# Fitting an antibody to a helical patch of phosphoribosylglycinamide formyltransferase

This site posed a mixed chemical problem: leucine and isoleucine side chains lay beside hydroxyls, charged groups and exposed backbone, so a binder had to cover greasy surface without stranding polar atoms. The target was phosphoribosylglycinamide formyltransferase from Negativicutes, possibly a single domain of it, and the binder was an antibody Fv. All structures and binding effects here were computed, and none was measured.

Target sequence: MTGEELALEIRKLLLIEGNISETQAAKLIGMSQQNFSQKLKSGTLRYSEVNKLLNALGYEITWNKTKSPNND

Starting design: VH: QVQLQQSGAELVRPGASVTLSCKASGYPLSKLFVHWVKQTPVHGLEWIGTIYAYVDSIAYNQKFKGKAILTAGKSSSTAYMELRSLTSEDSAVYYCTGGIVQPKYWGQGTLVTVSA VL: DVVMTQTPLSLPVSLGDQASISCRSSQSAEDEDGDINVHWYLQKPGQSPNLLIYKVSNRASGVPDRFSGSGSGTDFTLKISRVEAEDLGVYFCSQIGEDSLTFGGGTKLEIK

Here is the predicted structure of the unmutated complex.
Amino acid sequence: MTGEELALEIRKLLLIEGNISETQAAKLIGMSQQNFSQKLKSGTLRYSEVNKLLNALGYEITWNKTKSPNND
Amino acid sequence: QVQLQQSGAELVRPGASVTLSCKASGYPLSKLFVHWVKQTPVHGLEWIGTIYAYVDSIAYNQKFKGKAILTAGKSSSTAYMELRSLTSEDSAVYYCTGGIVQPKYWGQGTLVTVSA
Amino acid sequence: DVVMTQTPLSLPVSLGDQASISCRSSQSAEDEDGDINVHWYLQKPGQSPNLLIYKVSNRASGVPDRFSGSGSGTDFTLKISRVEAEDLGVYFCSQIGEDSLTFGGGTKLEIK
């Protein structure tokens, strides 16, 4: 997932959860609106920041293994 | 379903302090913006302050700074408001209300009566 | 501080009538994202306020479609297309700012 794709998915999530603005999303994670919007636009949100936002909205990020390495 | 349950009515003397509580069920209180609101016939609904424990954020209406102190217990899923130096002007119904953005869930209200 | 001014203070109606309540803010309610955080509540006798409309025009879950909200800039309106007995009570508009929450003075909807 690219930073641009992540930004789109976050914006979709904010819409689904009640049309939450970027101003309000920044408040959910204790970040200024300017900083949040800049990081979202540039795709530079840290994993910890994305995880904090999703958790504030009741979501969890999970890892799904698609293939196992061959064991000898 | 999210519910906010407030503590019971208080009858207190002038000069005393009282602490009101607001317990959330069905959702972690720390993930809600919890607002405290005073209701009187004269002034209607007045915002006192907001606590958002997820990021340790507290904001107060300037009118209530020094009068009200907001805290929250994350493990108990309970928000608290202490009202200090009570006078008859503090007699009111006090609500807690919460949501992710706008106030959506409302407690049942706590009547505080300050009487000599 | 933002002041929310509601009119009328009292609104007598007959059941089945259309009702309209106005709310004006002293400053633009628009945030940097173009969102308007103006909401409407109904407080029925002996009850806590209940959310009806959020962000100008969005009905809260379980709110009948006879309730609608509109507005822009500083002027906002709540309409009830066919007043029912369960709609009686006091209506409040509100605005949420960065570090503030403001309520209008209320409009009592009552039977004439």

Residues were numbered sequentially along each chain, without an antibody numbering scheme. Each variant was built on the baseline, the best design up to that point, and compared with it.

## 1. Light-chain Glu32 and Asp35

Proline in place of light-chain Glu32 and valine in place of Asp35, both in CDR-L1, were predicted to be advantageous and entered the baseline. Position 32 still only grazed target Thr23 and Gln33, and position 35 stayed against target Ser21. Light-chain Lys55 gained a hydrogen bond to the target's Gly18 backbone. Stiffening the loop or reducing its negative charge may have helped.

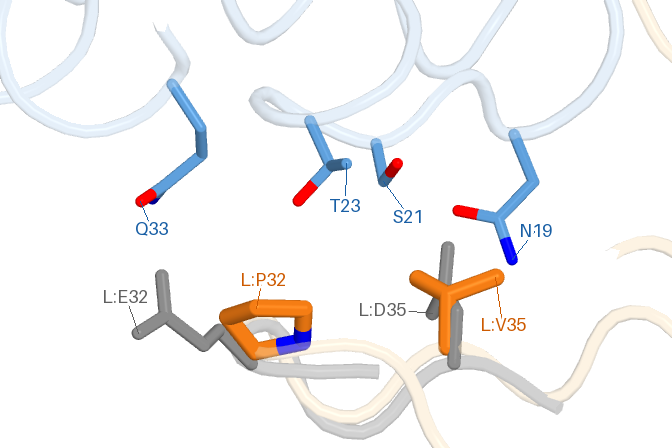
Light-chain Glu32 to proline and Asp35 to valine (old side chains gray, new orange), with target Ser21, Thr23 and Gln33 in blue. These views use one predicted model apiece and draw its polar contacts as dashes; only those that persist from model to model count as bonds in the text.

## 2. Light-chain Asp31 and Asp33

With isoleucine in place of light-chain Asp31 and serine in place of Asp33, the design was far less likely to bind, by the model. Asp31 had hydrogen-bonded to target Ser21, and Asp33 to target Thr23 and the Glu22 and Thr23 backbone. No reliable pose emerged, plausibly because this polar network was disrupted.

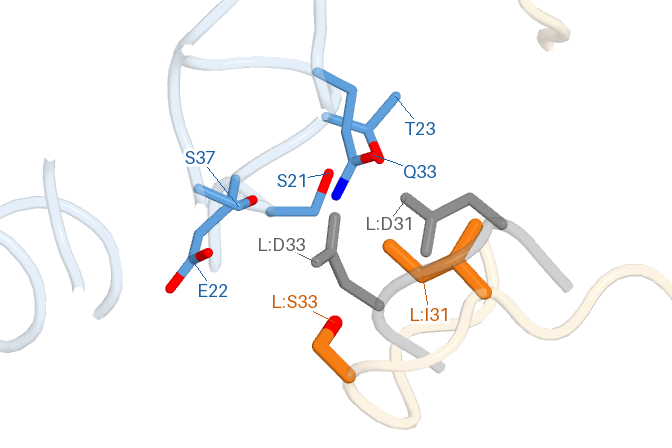
Light-chain Asp31 to isoleucine and Asp33 to serine, overlaid on the earlier pose near target Ser21, Glu22 and Thr23.

## 3. Heavy-chain Val101 and light-chain Val35

Tryptophan in place of heavy-chain Val101 and glutamine in place of light-chain Val35 were predicted to be tolerated, leaving the baseline unchanged. The larger CDR-H3 side chain reached target Lys27 as well as Gln24, while glutamine still lay against target Ser21. Light-chain Pro32 settled onto target Gln33, but losing the bond to target Gly18 may have offset the added packing.

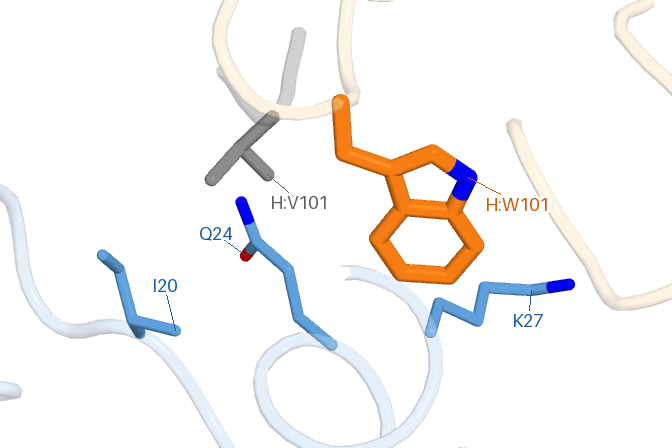
Heavy-chain Val101 to tryptophan, with target Ile20, Gln24 and Lys27.

## 4. Heavy-chain Tyr27 and Tyr52

Methionine in place of heavy-chain Tyr27 (CDR-H1) and phenylalanine in place of Tyr52 (CDR-H2) were predicted to be damaging. The tyrosines had hydrogen-bonded to the target backbone at Ala56 and Leu28, respectively. Methionine found no lasting contact, and phenylalanine kept only the packing against Leu28. The missing hydroxyls may explain this, although light-chain Asp33 also lost its bonds to target Thr23.

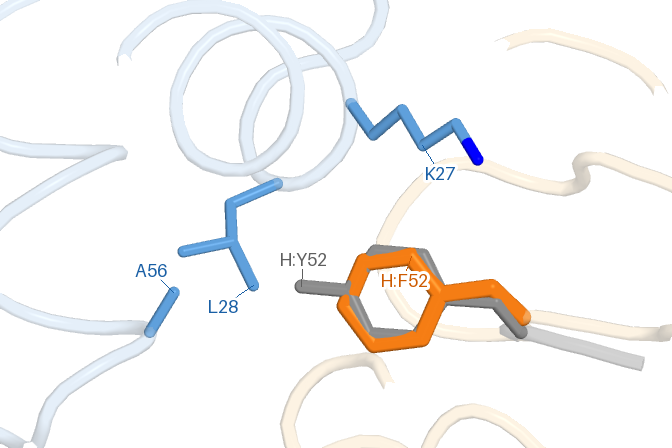
Heavy-chain Tyr52 to phenylalanine, with target Lys27, Leu28 and Ala56.

## 5. Light-chain Pro32 and Asp33

Histidine in place of light-chain Pro32, with leucine in place of Asp33, made binding much less likely, by the model. The complex could not be placed with confidence. Leucine resembles aspartate in shape but cannot accept hydrogen bonds from target Glu22 and Thr23, and removing proline may also have loosened the loop.

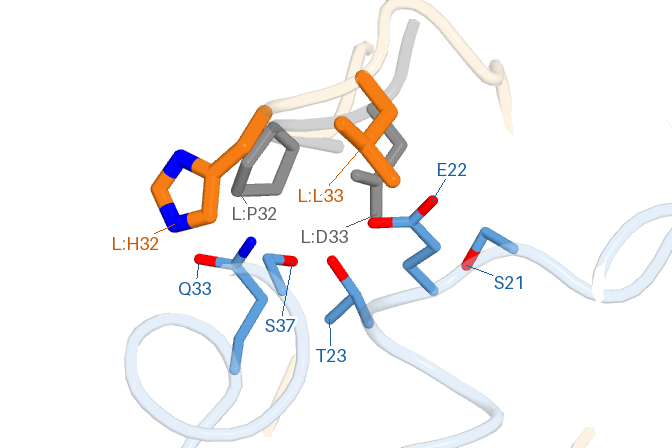
Light-chain Pro32 to histidine and Asp33 to leucine, near target Glu22, Thr23 and Gln33.

## 6. Heavy-chain Tyr52 and light-chain Val35

Leucine in place of heavy-chain Tyr52 and asparagine in place of light-chain Val35 were predicted to be severely damaging. Tyrosine had both covered and hydrogen-bonded to target Leu28, while valine had rested on target Ser21. Losing the ring and hydroxyl was a plausible cause, but there was no dependable pose to inspect.

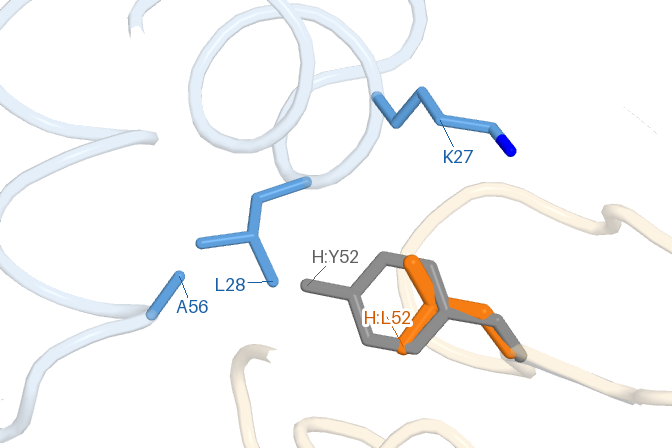
Heavy-chain Tyr52 to leucine, beside target Lys27 and Leu28.

## 7. Heavy-chain Tyr27 and Tyr54

Glycine in place of heavy-chain Tyr27 and glutamine in place of Tyr54 left the design far less likely to bind, by the model. Tyr27 had bonded to the target's Ala56 backbone, and Tyr54, in CDR-H2, to its Lys52 backbone while lying across Lys52 and Ala56. The pose became uncertain, perhaps because that helix lost its aromatic cover.

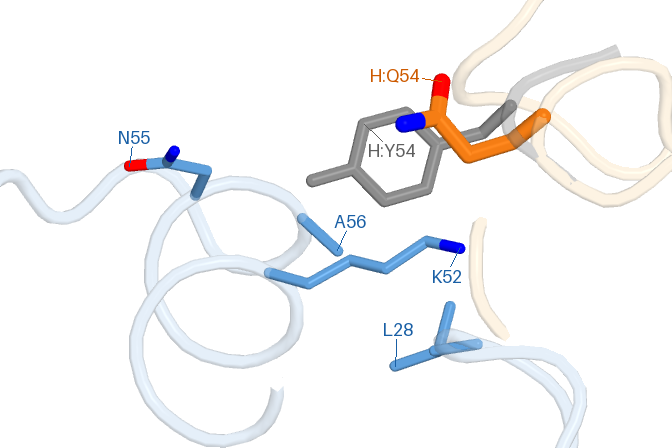
Heavy-chain Tyr54 to glutamine, with target Lys52, Asn55 and Ala56.

## 8. Heavy-chain Val101 and light-chain Ile96

Aspartate in place of heavy-chain Val101 and leucine in place of light-chain Ile96 were predicted to be advantageous, and both were carried forward. Aspartate kept valine's contact with target Gln24, and position 96, in CDR-L3, still had no steady target partner. Light-chain Tyr54 gained packing against target Gly18, while heavy-chain Ile100 left target Leu28. These shifts did not clearly explain the gain.

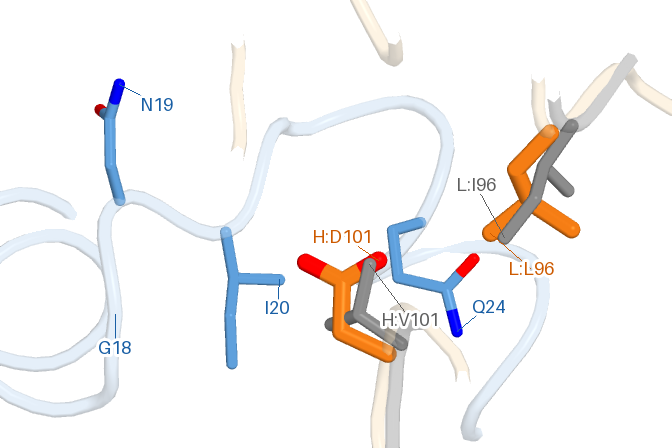
Heavy-chain Val101 to aspartate and light-chain Ile96 to leucine, with target Gly18 and Gln24.

## 9. Heavy-chain Phe33 and light-chain Asp33

Tyrosine in place of heavy-chain Phe33 and glutamate in place of light-chain Asp33 were predicted to be strongly damaging. Tyrosine stayed on target Leu28 but traded packing against target Lys27 for a bond to its backbone. Glutamate retained the target Ser21 and Glu22 contacts but lost hydrogen bonds to Thr23 and Gln33, suggesting that its extra methylene misplaced the carboxylate.

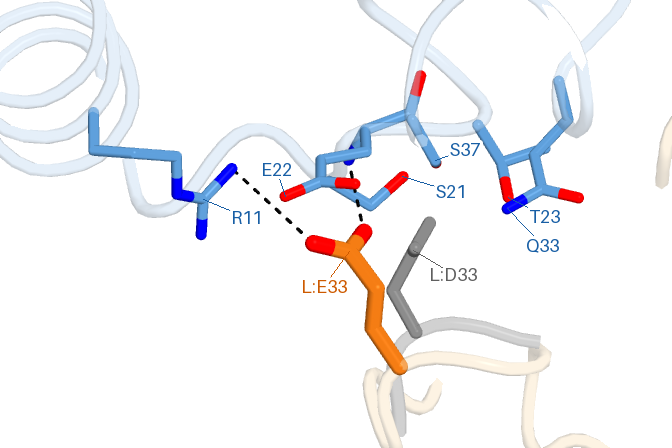
Light-chain Asp33 to glutamate, with target Glu22, Thr23 and Gln33.

## 10. Heavy-chain Tyr27 and Tyr54

With lysine in place of heavy-chain Tyr27 and valine in place of Tyr54, binding was less likely, by the model. Lysine lost the bond to target Ala56 and made no lasting contact. Valine touched target Leu28 instead of Lys52 and Ala56, probably lacking tyrosine's reach. Light-chain Asp33 also lost its bonds to target Thr23.

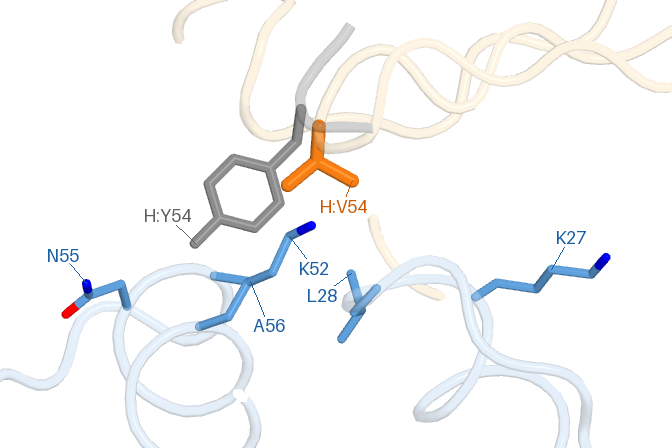
Heavy-chain Tyr54 to valine, with target Leu28, Lys52 and Ala56.

## 11. Light-chain Asp31 and Asp33

Tyrosine in place of light-chain Asp31 and serine in place of Asp33 were predicted to be severely damaging. Tyrosine did not replace the bond to target Ser21, and serine merely brushed that residue, abandoning target Glu22 and Thr23. Hydroxyls appeared to be poor stand-ins for these carboxylates.

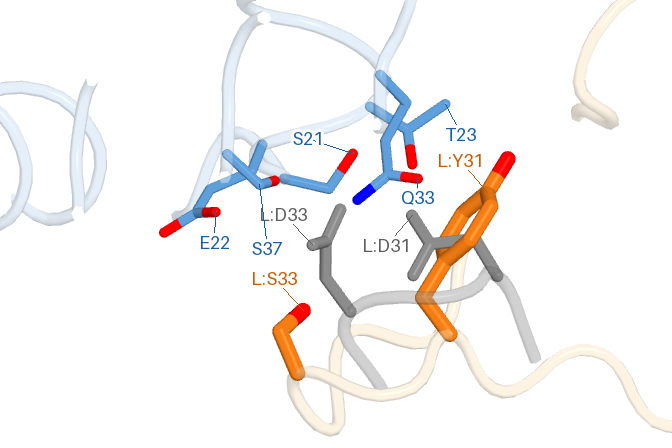
Light-chain Asp31 to tyrosine and Asp33 to serine, near target Ser21, Glu22 and Thr23.

## 12. Heavy-chain Asp101 and light-chain Val35

Restoring valine in place of heavy-chain Asp101 and aspartate in place of light-chain Val35 was predicted to be damaging. Valine touched target Ile20 as well as Gln24, and position 35 remained on target Ser21. However, light-chain Tyr54 and Lys55 both lost target Gly18, which may have outweighed the new packing.

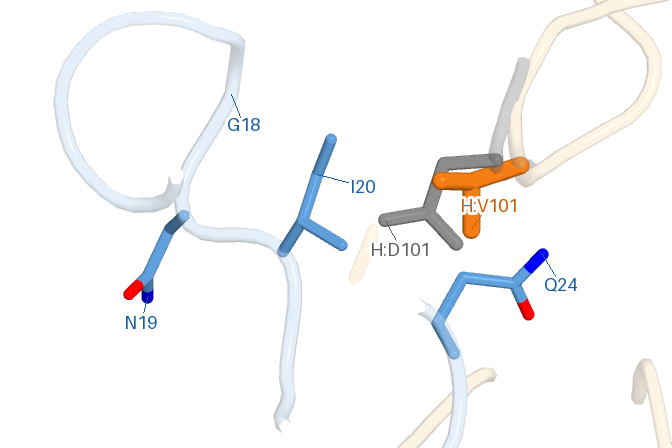
Heavy-chain Asp101 to valine, with target Gly18, Ile20 and Gln24.

## 13. Light-chain Asp33 and Lys55

Leucine in place of light-chain Asp33 and serine in place of Lys55 (CDR-L2) made the design much less likely to bind, by the model. Leucine lay against target Arg11 and Glu22 without aspartate's hydrogen bonds. Serine still touched target Asn19 but lost the backbone bonds to Gly18 and Asn19. Any relief of charge repulsion near Glu22 apparently failed to compensate.

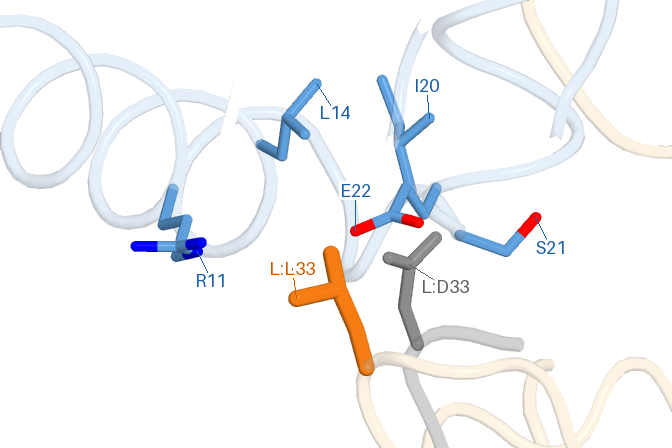
Light-chain Asp33 to leucine, with the old binder overlaid on the new pose near target Arg11 and Glu22.

## 14. Light-chain Asp31 and Val38

Glutamate in place of light-chain Asp31 and leucine in place of Val38 were predicted to be advantageous and joined the baseline. The longer acid kept the hydrogen bond to target Ser21 and also bonded to Thr23, a plausible source of the gain. Position 38 had no steady target contact but could have acted indirectly. Losses included heavy-chain Tyr27's bond to target Ala56 and light-chain Asp33's to the target Thr23 backbone.

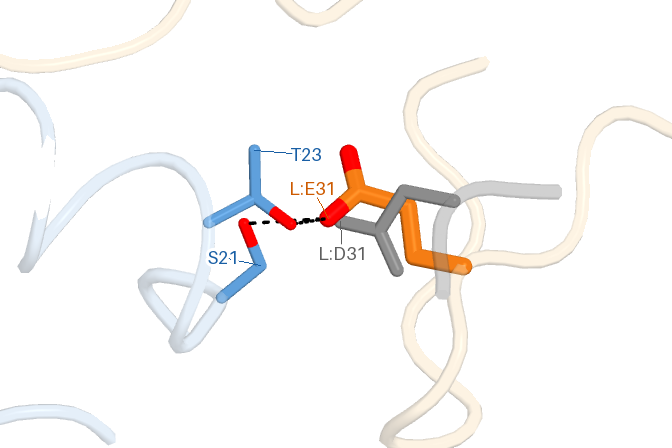
Light-chain Asp31 to glutamate, with target Ser21 and Thr23.

## 15. Heavy-chain Tyr54 and light-chain Leu96

Histidine in place of heavy-chain Tyr54 and asparagine in place of light-chain Leu96 were predicted to be strongly damaging. Histidine touched target Lys52 but lost the bond to its backbone and the contact with Ala56, possibly because it was too short. Asparagine gave up a faint contact with target Gln24 and may have disturbed the antibody's own packing.

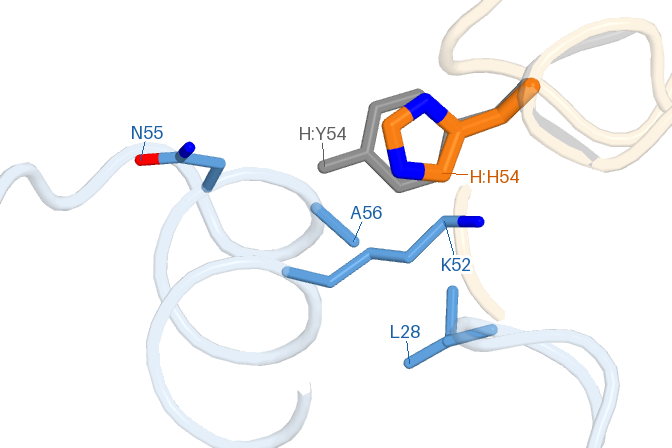
Heavy-chain Tyr54 to histidine, with target Lys52 and Ala56.

## 16. Heavy-chain Val55 and light-chain Gly97

With proline in place of heavy-chain Val55 and aspartate in place of light-chain Gly97, binding was far less likely, by the model. Proline kept target Gly30 but lost Ile29. It may have distorted CDR-H2, since neighboring Tyr54 lost its bond to target Lys52 and its packing against Ala56. Position 97 only skimmed target Lys27, before and after.

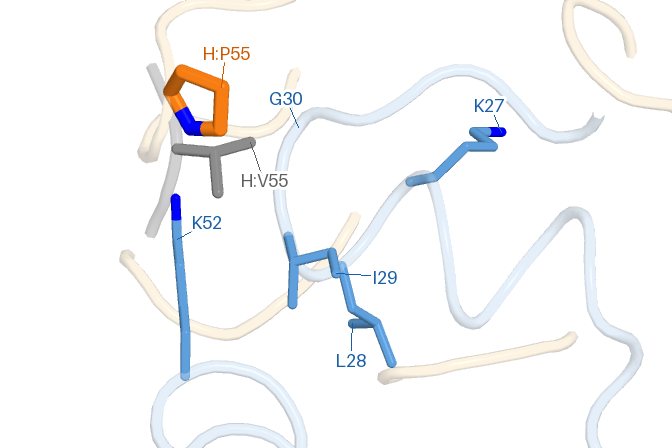
Heavy-chain Val55 to proline, with target Ile29, Gly30 and Lys52.

## What the predictions favored

Variant 14 was the best design and was far more likely to bind than the start, by the model. It carried heavy-chain Asp101 and light-chain Glu31, Pro32, Val35, Leu38 and Leu96.

Final design: VH: QVQLQQSGAELVRPGASVTLSCKASGYPLSKLFVHWVKQTPVHGLEWIGTIYAYVDSIAYNQKFKGKAILTAGKSSSTAYMELRSLTSEDSAVYYCTGGIDQPKYWGQGTLVTVSA VL: DVVMTQTPLSLPVSLGDQASISCRSSQSAEEPDGVINLHWYLQKPGQSPNLLIYKVSNRASGVPDRFSGSGSGTDFTLKISRVEAEDLGVYFCSQLGEDSLTFGGGTKLEIK

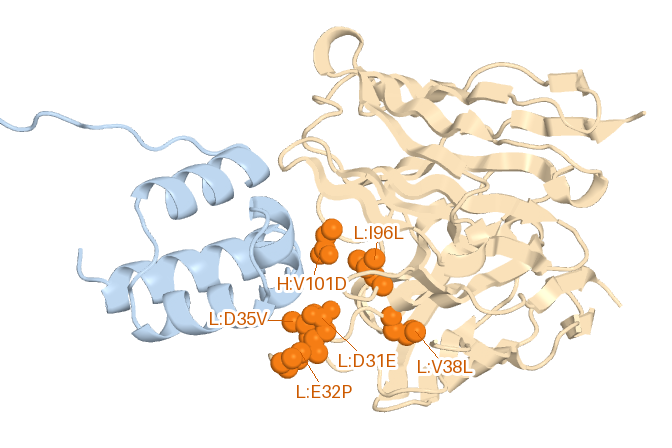
The final complex, with the target pale blue, the binder pale orange and side chains that differ from the start as orange spheres.

Because substitutions came in pairs, preferences at single positions remained inferences. On the light chain, the predictions favored carboxylates of particular lengths facing target Ser21 to Thr23: glutamate at 31 and aspartate at 33. They also favored proline at 32 together with valine at 35, and lysine at 55 reaching the target's Gly18 backbone.

On the heavy chain, they favored Phe33 and Tyr52 over target Leu28, Tyr54 across target Lys52 and Ala56, and Val55 against target Ile29 and Gly30. Extra bulk at heavy-chain 101 brought no evident benefit. The changes to avoid were replacing the CDR-H2 tyrosines, putting proline at heavy-chain 55 and, above all, altering light-chain Asp33: despite its closeness to target Glu22, every variant that replaced it was predicted to be severely damaging.